# Nanobody mutations against an Escherichia coli FaeA/PapI family transcriptional regulator

Target: MNKNIAENIISFMEGQKKSAGRTFFSSREIAGAISLTVHQVRTGLEMLQAAGVVEKVKVRGENAWRWYLF

Starting nanobody, numbered sequentially like the target: EVQLQASGGGLVQPGGSLRLSCAASGITVSNYRMSWYRQAPGKQREVVATIYLKGYIYYQDSVEGRFTISRDMAKNTVYLQMNSLKPEDTAVYFCNARLGPSEDGDYWGQGTQVTVSS

Predicted complex (target, then binder):
């Protein structure tokens, strides 16, 4: 079967790490990149956090939380 | 003095199997995100499989269903079982351990060559 939402999120984040060295992401940018709603992405990220794949972090000097891929 | 010792590479015919081992010292594998990467000549290193701290597993599309990543906590070792090998799997395979965003815990082992002859 096709990749689930969680695998699509990981594939995007891994691709950005490879191409641009990025490990911190917002839900909005992930949603835009993989053509899902922000709600769907947040639900997927919360599941991945519970599974130890990502961590929600607050970057000092920013107004919003970011997601870190381990 | 963290070491990741990768082994198990070799020459194999298409359709064959190999098991790679990554024996760790200086870290406990269950405390790290553990990955296998590969690099073919002239190409960038790419993730093959990852096992995360709580046991969630990610595979690159091209290997899913053929490769299996696993950990043996008693031996502090990570494995990559590679079945149904194809010439396109030919690469040097590297073991990687990473801890977190602020940590200096991005460790790499030496590579082990896997060659799948057509």
């Amino acid at each position: 079967m096709n990749k689930n939402i969680a695998e699509n999120i990981i594939s995007f984040m891994e691709g950005q790490k490879k191409s641009a060295g990025r490990t911190f992401f917002s839900s909005r940018e992930i949603a835009g990149a993989i053509s899902l709603t922000v709600h769907q992405v947040r639900t997927g990220l919360e599941m991945l956090q519970a599974a130890g794949v990502v961590e929600k972090v607050k970057v000092r000097g920013e107004n919003a939380w970011r997601w870190y891929l381990f | 003095e963290v070491q990741l010792q990768a082994s198990g590479g070799g020459l194999v015919q298409p359709g064959g199997s190999l098991r790679l081992s990554c024996a760790a010292s200086g870290i406990t594998v269950s405390n790290y995100r553990m990955s296998w990467y590969r690099q073919a000549p002239g190409k960038q290193r790419e993730v093959v499989a990852t096992i995360y701290l709580k046991g969630y597993i990610y595979y690159q599309d091209s290997v899913e269903g053929r490769f299996t990543i696993s950990r043996d906590m008693a031996k502090n070792t990570v494995y990559l079982q590679m079945n149904s090998l194809k010439p396109e799997d030919t690469a040097v395979y590297f073991c990687n351990a990473r801890l977190g965003p602020s940590e200096d815990g991005d460790y790499w082992g030496q590579g082990t060559q896997v060659t799948v002859s057509s």

All structures and binding effects here are computed predictions, not measurements.

## Tyr58Gly + Gly100Asp

The template, meaning the best design so far, is initially the starting nanobody. Its CDR2 Tyr58 rests on target Ile10, and the backbone of CDR3 Gly100 hydrogen-bonds to target Tyr68. Tighter or looser binding after Tyr58Gly + Gly100Asp?

Neither, really, by prediction, so the template stays. Both positions lose steady contact, but binder Arg98 gains a salt bridge to target Glu14, and Leu99 reaches target Phe70. These gains may offset the losses.

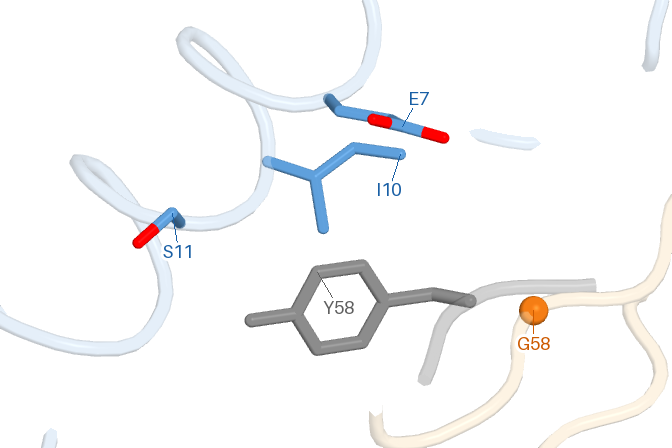
Tyr58Gly near target Glu7, Ile10 and Ser11, with the old side chain gray, the new orange and target residues blue. Throughout, dashed lines are the polar contacts of just the one model drawn; the text goes by what most predictions agree on, which may be fewer bonds.

## Lys54Ile + Tyr56Arg

In CDR2, Lys54 hydrogen-bonds to the backbone of target Ala50 and touches Ala51 and Gly52. Tyr56 lies against target Ile10, Leu48, Ala51 and Val53. Would swapping the template for this variant improve our hit?

No, a large predicted setback, with no reliable binding pose. Isoleucine's side chain cannot hydrogen-bond, and arginine brings charge to a hydrophobic patch; either could be responsible.

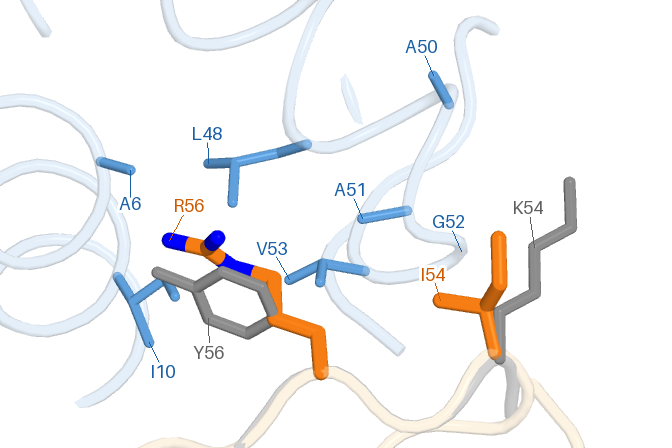
Lys54Ile + Tyr56Arg overlaid on the template's pose, near target Ile10, Leu48, Ala50, Ala51 and Val53.

## Tyr52Trp + Arg98Tyr

CDR2 Tyr52 contacts target Val53, Leu69 and Phe70. CDR3 Arg98 hydrogen-bonds to target Tyr68 and the Phe70 backbone, but sits beside positively charged Lys17. Would these mutations tighten or loosen the grip?

Tighten it, the model predicts, and this becomes the template. Trp52 keeps the old contacts, adds target Ile10 and hydrogen-bonds to the Phe70 backbone. Tyr98 lies against target Phe70, giving up arginine's hydrogen bonds along with its charge. A broader ring and less repulsion may both help.

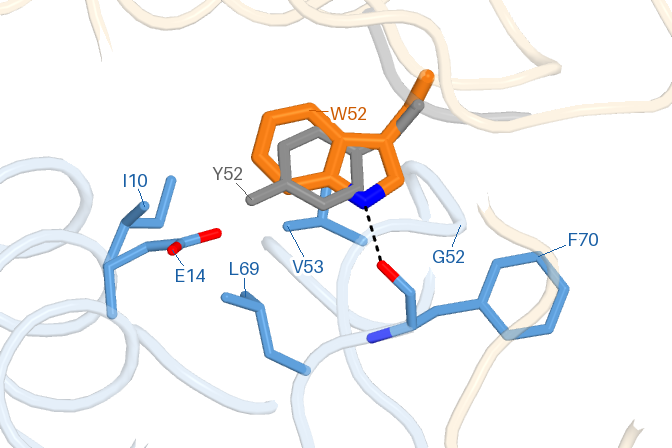
Tyr52Trp beside target Ile10, Val53, Leu69 and Phe70.

## Arg33Tyr + Tyr56Ile

CDR1 Arg33 forms a salt bridge with target Glu14, close to Lys17, while Tyr56 covers the hydrophobic patch around target Ala51 and Val53. Is binding preserved in this variant?

No, predicted binding is greatly reduced, and the model cannot place the nanobody with confidence. Tyrosine cannot form the salt bridge, and isoleucine, though hydrophobic, may be too short to replace a ring.

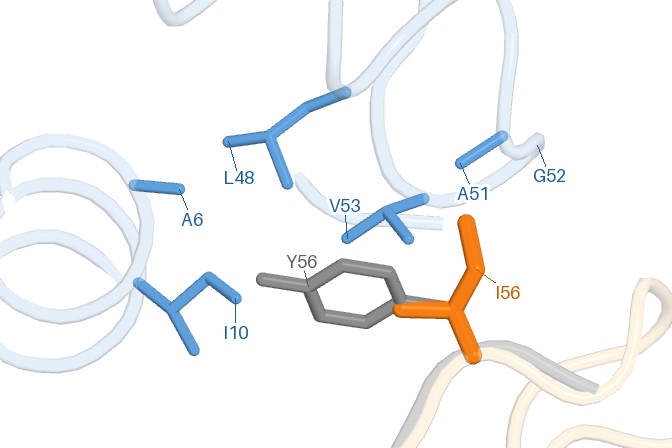
Tyr56Ile overlaid on the template's pose, near target Ile10, Leu48, Ala51 and Val53.

## Trp52Tyr + Tyr56Leu

Trp52 and Tyr56 both contact target Ile10 and Val53, and Trp52 also bonds to the target Phe70 backbone. What's the binding outcome of changing both?

A large predicted reduction, without a dependable pose. The starting nanobody docks with Tyr52, so suspicion falls on Leu56, or on shrinking two neighboring side chains at once.

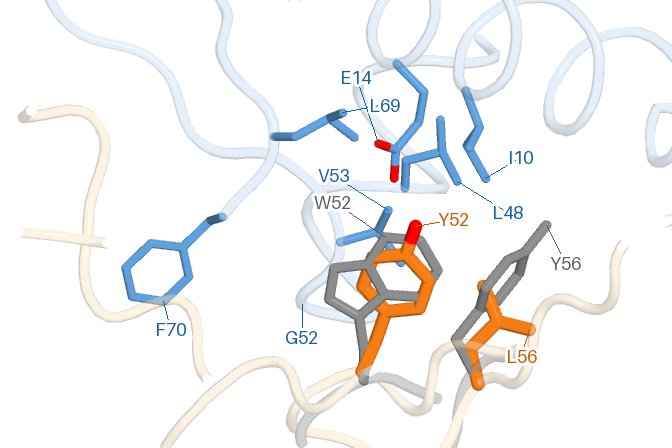
Trp52Tyr + Tyr56Leu near target Ile10, Leu48, Val53 and Phe70.

## Leu53Ile + Tyr58Lys

CDR2 Leu53 touches target Phe70, and Tyr58 now meets target Glu7 and Ile10. Tighter or looser binding after this pair?

Neither, really, in the model, and the template is unchanged. Ile53 and Lys58 keep the same partners, although Arg33 loses its salt bridge to target Glu14. Isoleucine resembles leucine, and lysine's long carbon chain can plausibly stand in for the ring.

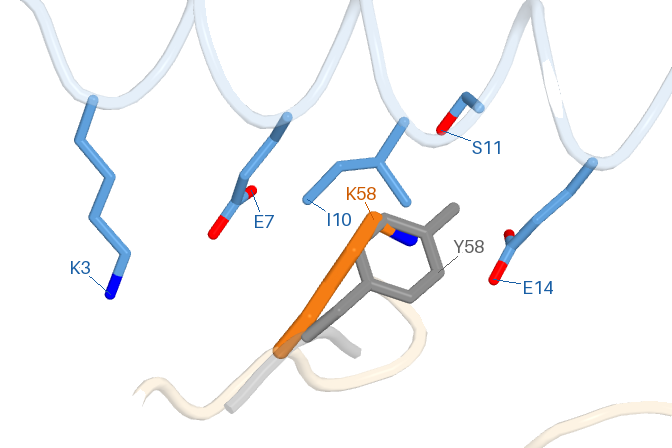
Tyr58Lys near target Lys3, Glu7 and Ile10.

## Tyr56Ser + Pro101Glu

Tyr56 occupies the target's hydrophobic patch, while CDR3 Pro101 nestles against target Thr23, Phe24 and Tyr68. Would this variant improve on the template?

No, a major setback is predicted, and no convincing pose emerges. Serine would leave the patch largely uncovered, while glutamate would put charge against aromatic rings and loosen the loop. Their effects cannot be separated.

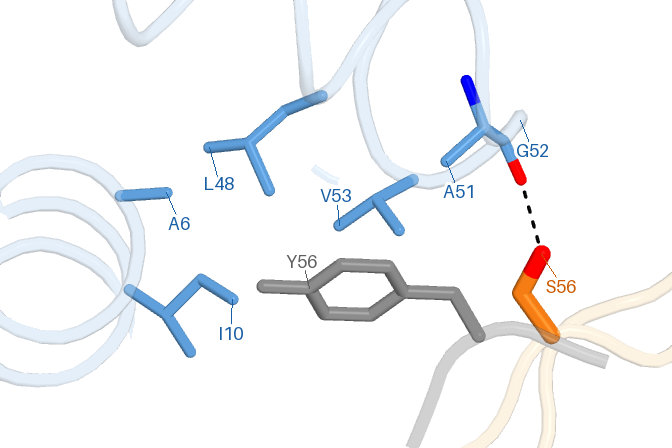
Tyr56Ser near target Ile10, Leu48, Ala51 and Val53.

## Tyr58Phe + Tyr98Asn

Tyr58 leans on target Glu7 and Ile10, and Tyr98 on target Phe70. Would these mutations tighten or loosen the modelled grip?

Neither, likely, so the template stands. Phe58 keeps both contacts, suggesting the hydroxyl is dispensable. Asn98 has no steady partner, so a ring at 98 appears not to be essential here.

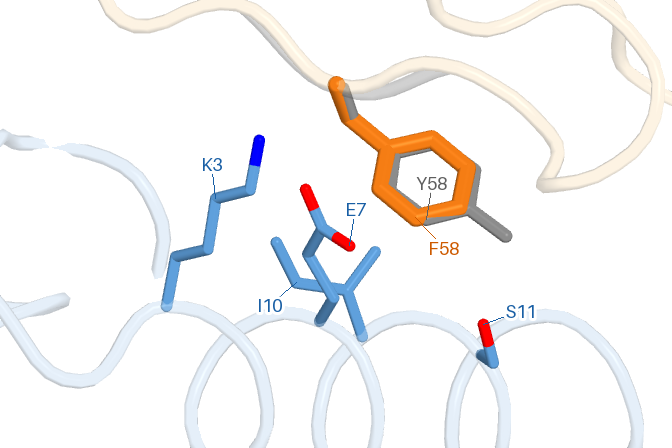
Tyr58Phe near target Glu7, Ile10 and Ser11.

## Tyr58Ile + Leu99Asn

Tyr58 contacts target Glu7 and Ile10, whereas CDR3 Leu99 only grazes target Phe70. Is binding preserved in this variant?

Preserved and improved, by prediction, making this the template. Ile58 keeps only target Ile10, and Asn99 remains peripheral. Arg33 gains contact with target Phe70 and moves away from Lys17, while Tyr56 loses Ile10. The mutated residues' own contacts do not explain the gain; a subtle repositioning might.

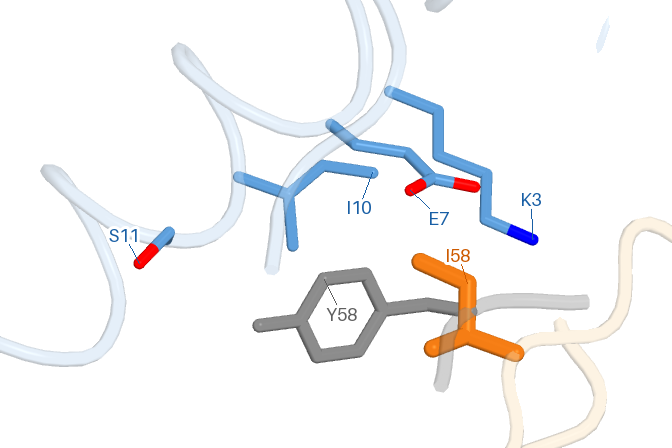
Tyr58Ile near target Lys3, Glu7 and Ile10.

## Leu53Tyr + Pro101Ser

Leu53 sits against target Phe70, and Pro101 against target Thr23, Phe24 and Tyr68. What's the binding outcome of replacing them?

A steep predicted reduction, leaving the pose uncertain. Tyrosine may be too bulky where leucine and isoleucine fit, and serine lacks proline's rigid, nonpolar ring. Either could account for it.

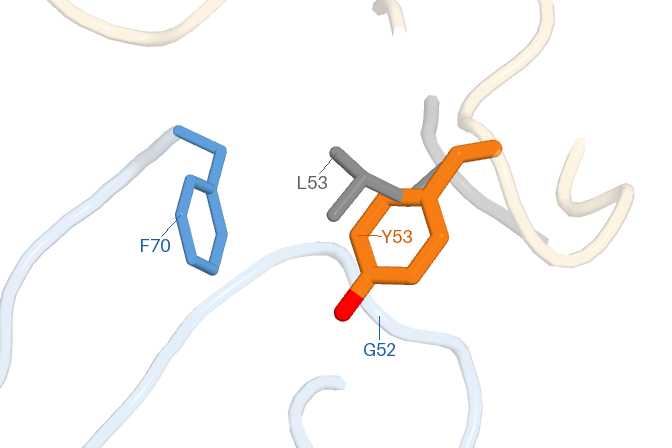
Leu53Tyr near target Gly52 and Phe70.

## Trp52Tyr + Tyr98Arg

Trp52 spans target Ile10, Val53, Leu69 and Phe70. Tyr98 touches target Phe70 and now hydrogen-bonds to Lys17. Tighter or looser binding after restoring both starting residues?

Looser, the model predicts. Tyr52 loses target Ile10 and the bond to the Phe70 backbone. Arg98 bonds to that backbone and forms a salt bridge with target Glu14, but again sits near Lys17. The reversal supports the Trp52 and Tyr98 pair without showing which matters more.

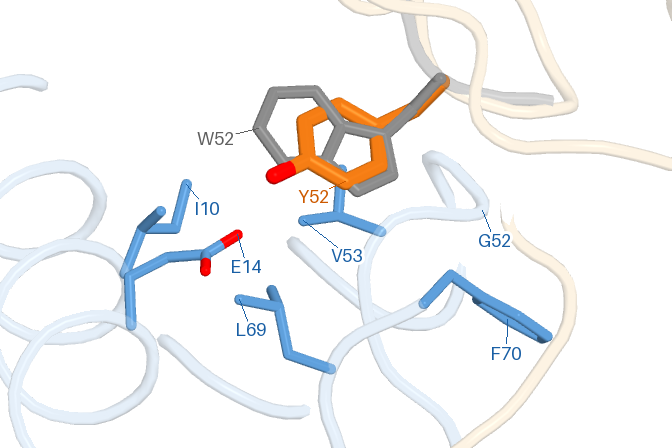
Trp52Tyr beside target Ile10, Val53, Leu69 and Phe70.

## Trp52Ser + Leu53Ser

Trp52 and Leu53 both press against target Phe70, with Trp52 extending to target Ile10, Val53 and Leu69. Would two serines here improve our hit?

No, the predicted setback is severe, with no trustworthy pose. Small polar side chains probably leave too little surface to bury against these hydrophobic residues.

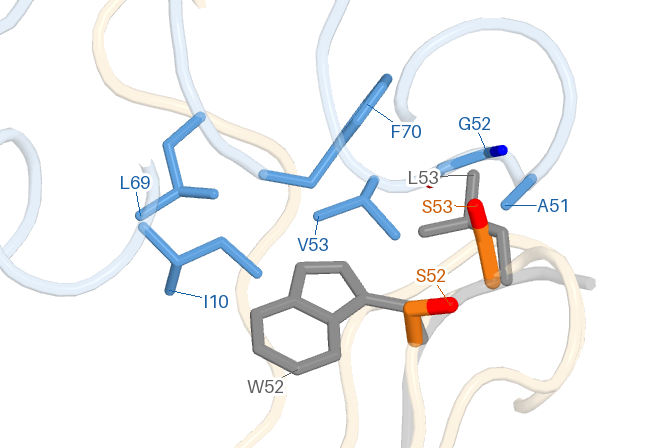
Trp52Ser + Leu53Ser overlaid on the template's pose, near target Ile10, Val53, Leu69 and Phe70.

## Leu53Asn + Asn99Ile

Leu53 contacts target Phe70, which Asn99 only brushes. Would these mutations tighten or loosen the grip?

Loosen it greatly, according to the prediction. Asn53 still meets target Phe70, but Ile99 has no steady contact. Trp52 loses target Leu69, and framework Asp61 approaches the similarly charged target Glu7. A polar amide may suit Phe70 poorly, though these modest changes do not fully explain the drop.

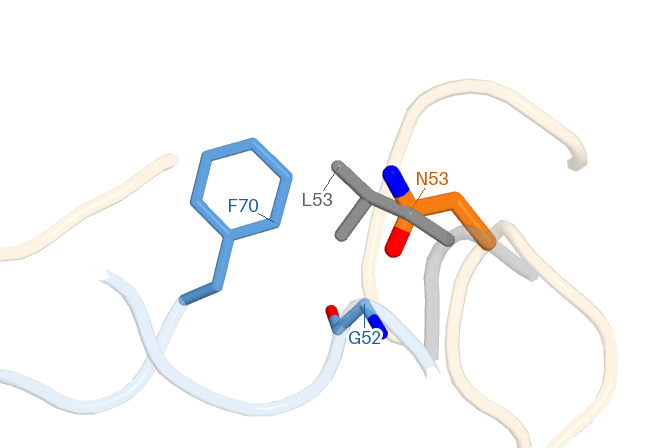
Leu53Asn near target Gly52 and Phe70.

## Tyr98Ala + Gly100Ser

Tyr98 bonds to target Lys17 and touches Phe70, while Gly100 skims target Tyr68 and Phe70. Is binding preserved in this variant?

No, it is predicted to fall sharply. Ala98 loses contact and Ser100 stays marginal. Asn99 takes over target Lys17 and Phe70, but Trp52, Lys54 and Ile58 each lose an interaction. Since Asn98 and Asp100 were tolerated in earlier designs, this combination may shift CDR3 and unsettle CDR2.

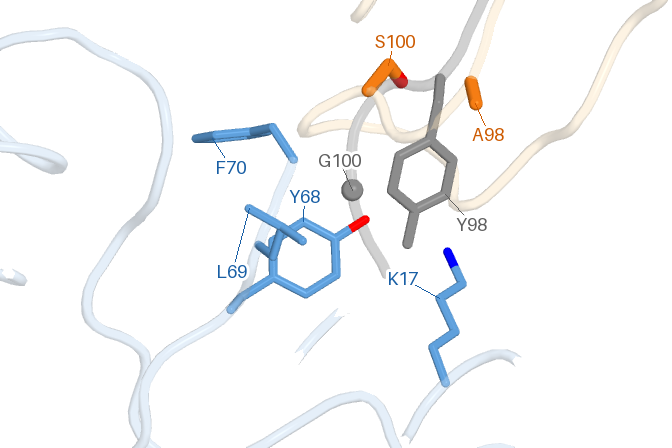
Tyr98Ala + Gly100Ser near target Lys17, Tyr68 and Phe70.

## Arg33Val + Pro101Arg

Arg33 lies against target Phe70, and Pro101 against target Thr23, Phe24 and Tyr68. What's the binding outcome of this pair?

A large reduction is predicted, and the docking becomes unreliable. Valine lacks arginine's reach and charge, while a long, flexible arginine may fit poorly where compact proline sits. Neither can be singled out.

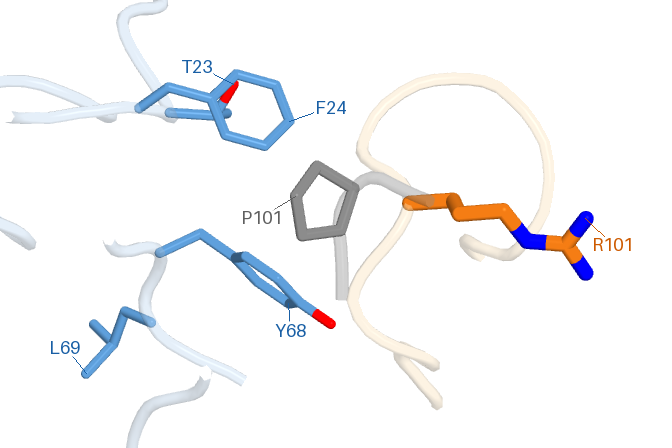
Pro101Arg near target Thr23, Phe24 and Tyr68.

## Arg33Lys + Tyr98Phe

Arg33 and Tyr98 both touch target Phe70, and Tyr98 also hydrogen-bonds to target Lys17. Tighter or looser binding after these substitutions?

Much looser, by prediction. Lys33 forms a salt bridge with target Glu14 and bonds to the Phe70 backbone, though close to Lys17. Phe98 contacts target Tyr68 and Phe70 but cannot bond to Lys17. Meanwhile Trp52 loses its packing with target Leu69 and Phe70, which may outweigh the new polar contacts. Even conservative mutations can disturb their neighbors.

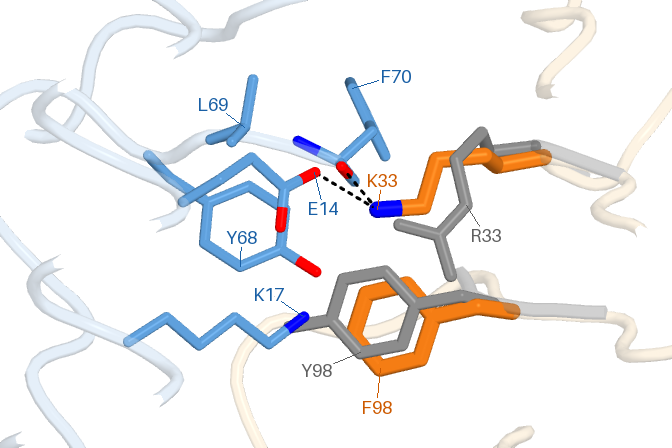
Arg33Lys + Tyr98Phe near target Glu14, Lys17, Tyr68 and Phe70.

## Trp52Val + Lys54Phe

Trp52 hydrogen-bonds to the target backbone at Phe70 amid hydrophobic contacts, and Lys54 bonds to it at Ala50. Would trading the template for this variant improve our hit?

No, the model predicts a major setback and settles on no pose. Neither new side chain can donate a hydrogen bond, and valine covers far less surface than tryptophan. Hydrophobicity alone seems insufficient.

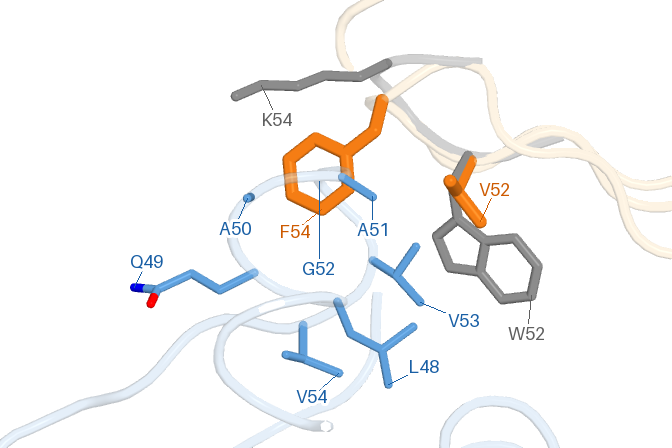
Trp52Val + Lys54Phe overlaid on the template's pose, near target Ala50, Ala51, Gly52 and Val53.

## Trp52Ser + Tyr98Gln

Trp52 reaches from target Ile10 to Phe70, and Tyr98 from target Phe70 to Lys17. Would these mutations tighten or loosen the grip?

Loosen it drastically, in the model, with no credible pose. Because the similar Asn98 was tolerated earlier, losing tryptophan is the likelier cause.

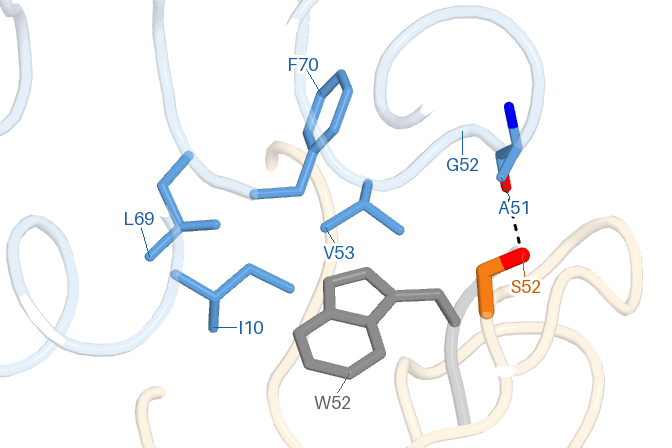
Trp52Ser near target Ile10, Val53, Leu69 and Phe70.

## Val29Ser + Tyr56Phe

CDR1 Val29 has no steady target contact, and Tyr56 currently touches target Ala51 and Val53. Is binding preserved in this variant?

Preserved and improved, the model predicts, and both mutations are kept. Phe56 covers target Ile10, Leu48, Ala51 and Val53, suggesting that the patch suits a ring without a hydroxyl. Ser29 makes no steady contact, but may reshape CDR1: Asn31 now hydrogen-bonds to the target backbone at Gly52, and Arg33 at Phe70. Leu53 loses target Phe70, and Tyr98 its bond to Lys17. Either mutation could contribute to the gain.

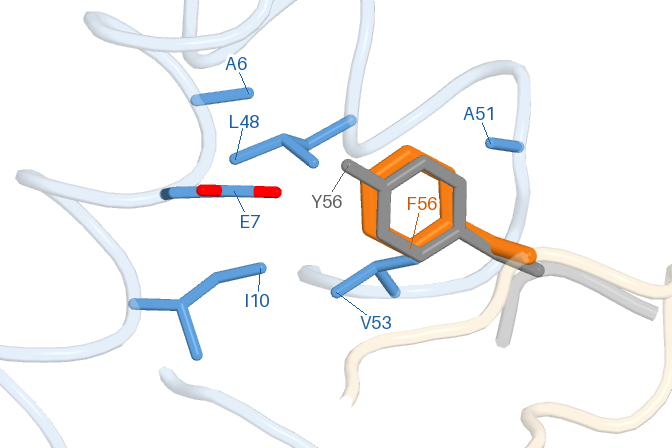
Tyr56Phe beside target Ile10, Leu48, Ala51 and Val53.

## What the predictions favor

The best design carries Val29Ser + Tyr52Trp + Tyr56Phe + Tyr58Ile + Arg98Tyr + Leu99Asn. It has a confidently modelled interface and is predicted to bind far better than the starting nanobody.

Final nanobody: EVQLQASGGGLVQPGGSLRLSCAASGITSSNYRMSWYRQAPGKQREVVATIWLKGFIIYQDSVEGRFTISRDMAKNTVYLQMNSLKPEDTAVYFCNAYNGPSEDGDYWGQGTQVTVSS

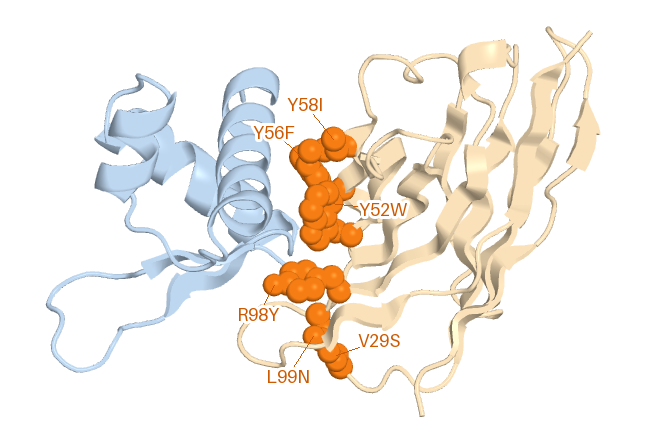
The final complex, with the target pale blue, the binder pale orange and side chains that differ from the start as orange spheres.

The predictions favor two aromatic anchors in CDR2: tryptophan at 52, bridging target Ile10, Val53 and Phe70, and phenylalanine at 56, covering target Ile10, Leu48, Ala51 and Val53. Around them, binder Asn31, Arg33 and Lys54 hydrogen-bond to the target backbone, and Arg33 also pairs with target Glu14. In CDR3, the model favors Pro101 against target Thr23, Phe24 and Tyr68, and an uncharged residue such as Tyr98 beside target Lys17 and Phe70.

Binder position 58 is permissive, with isoleucine in the best design, while 53 appears to prefer leucine or isoleucine. Every design that removes the aromatic ring at 52 or 56, or replaces Arg33, Lys54 or Pro101, fares far worse in prediction. Those changes are best avoided, with the caution that each comes paired with another mutation, so individual blame remains an inference.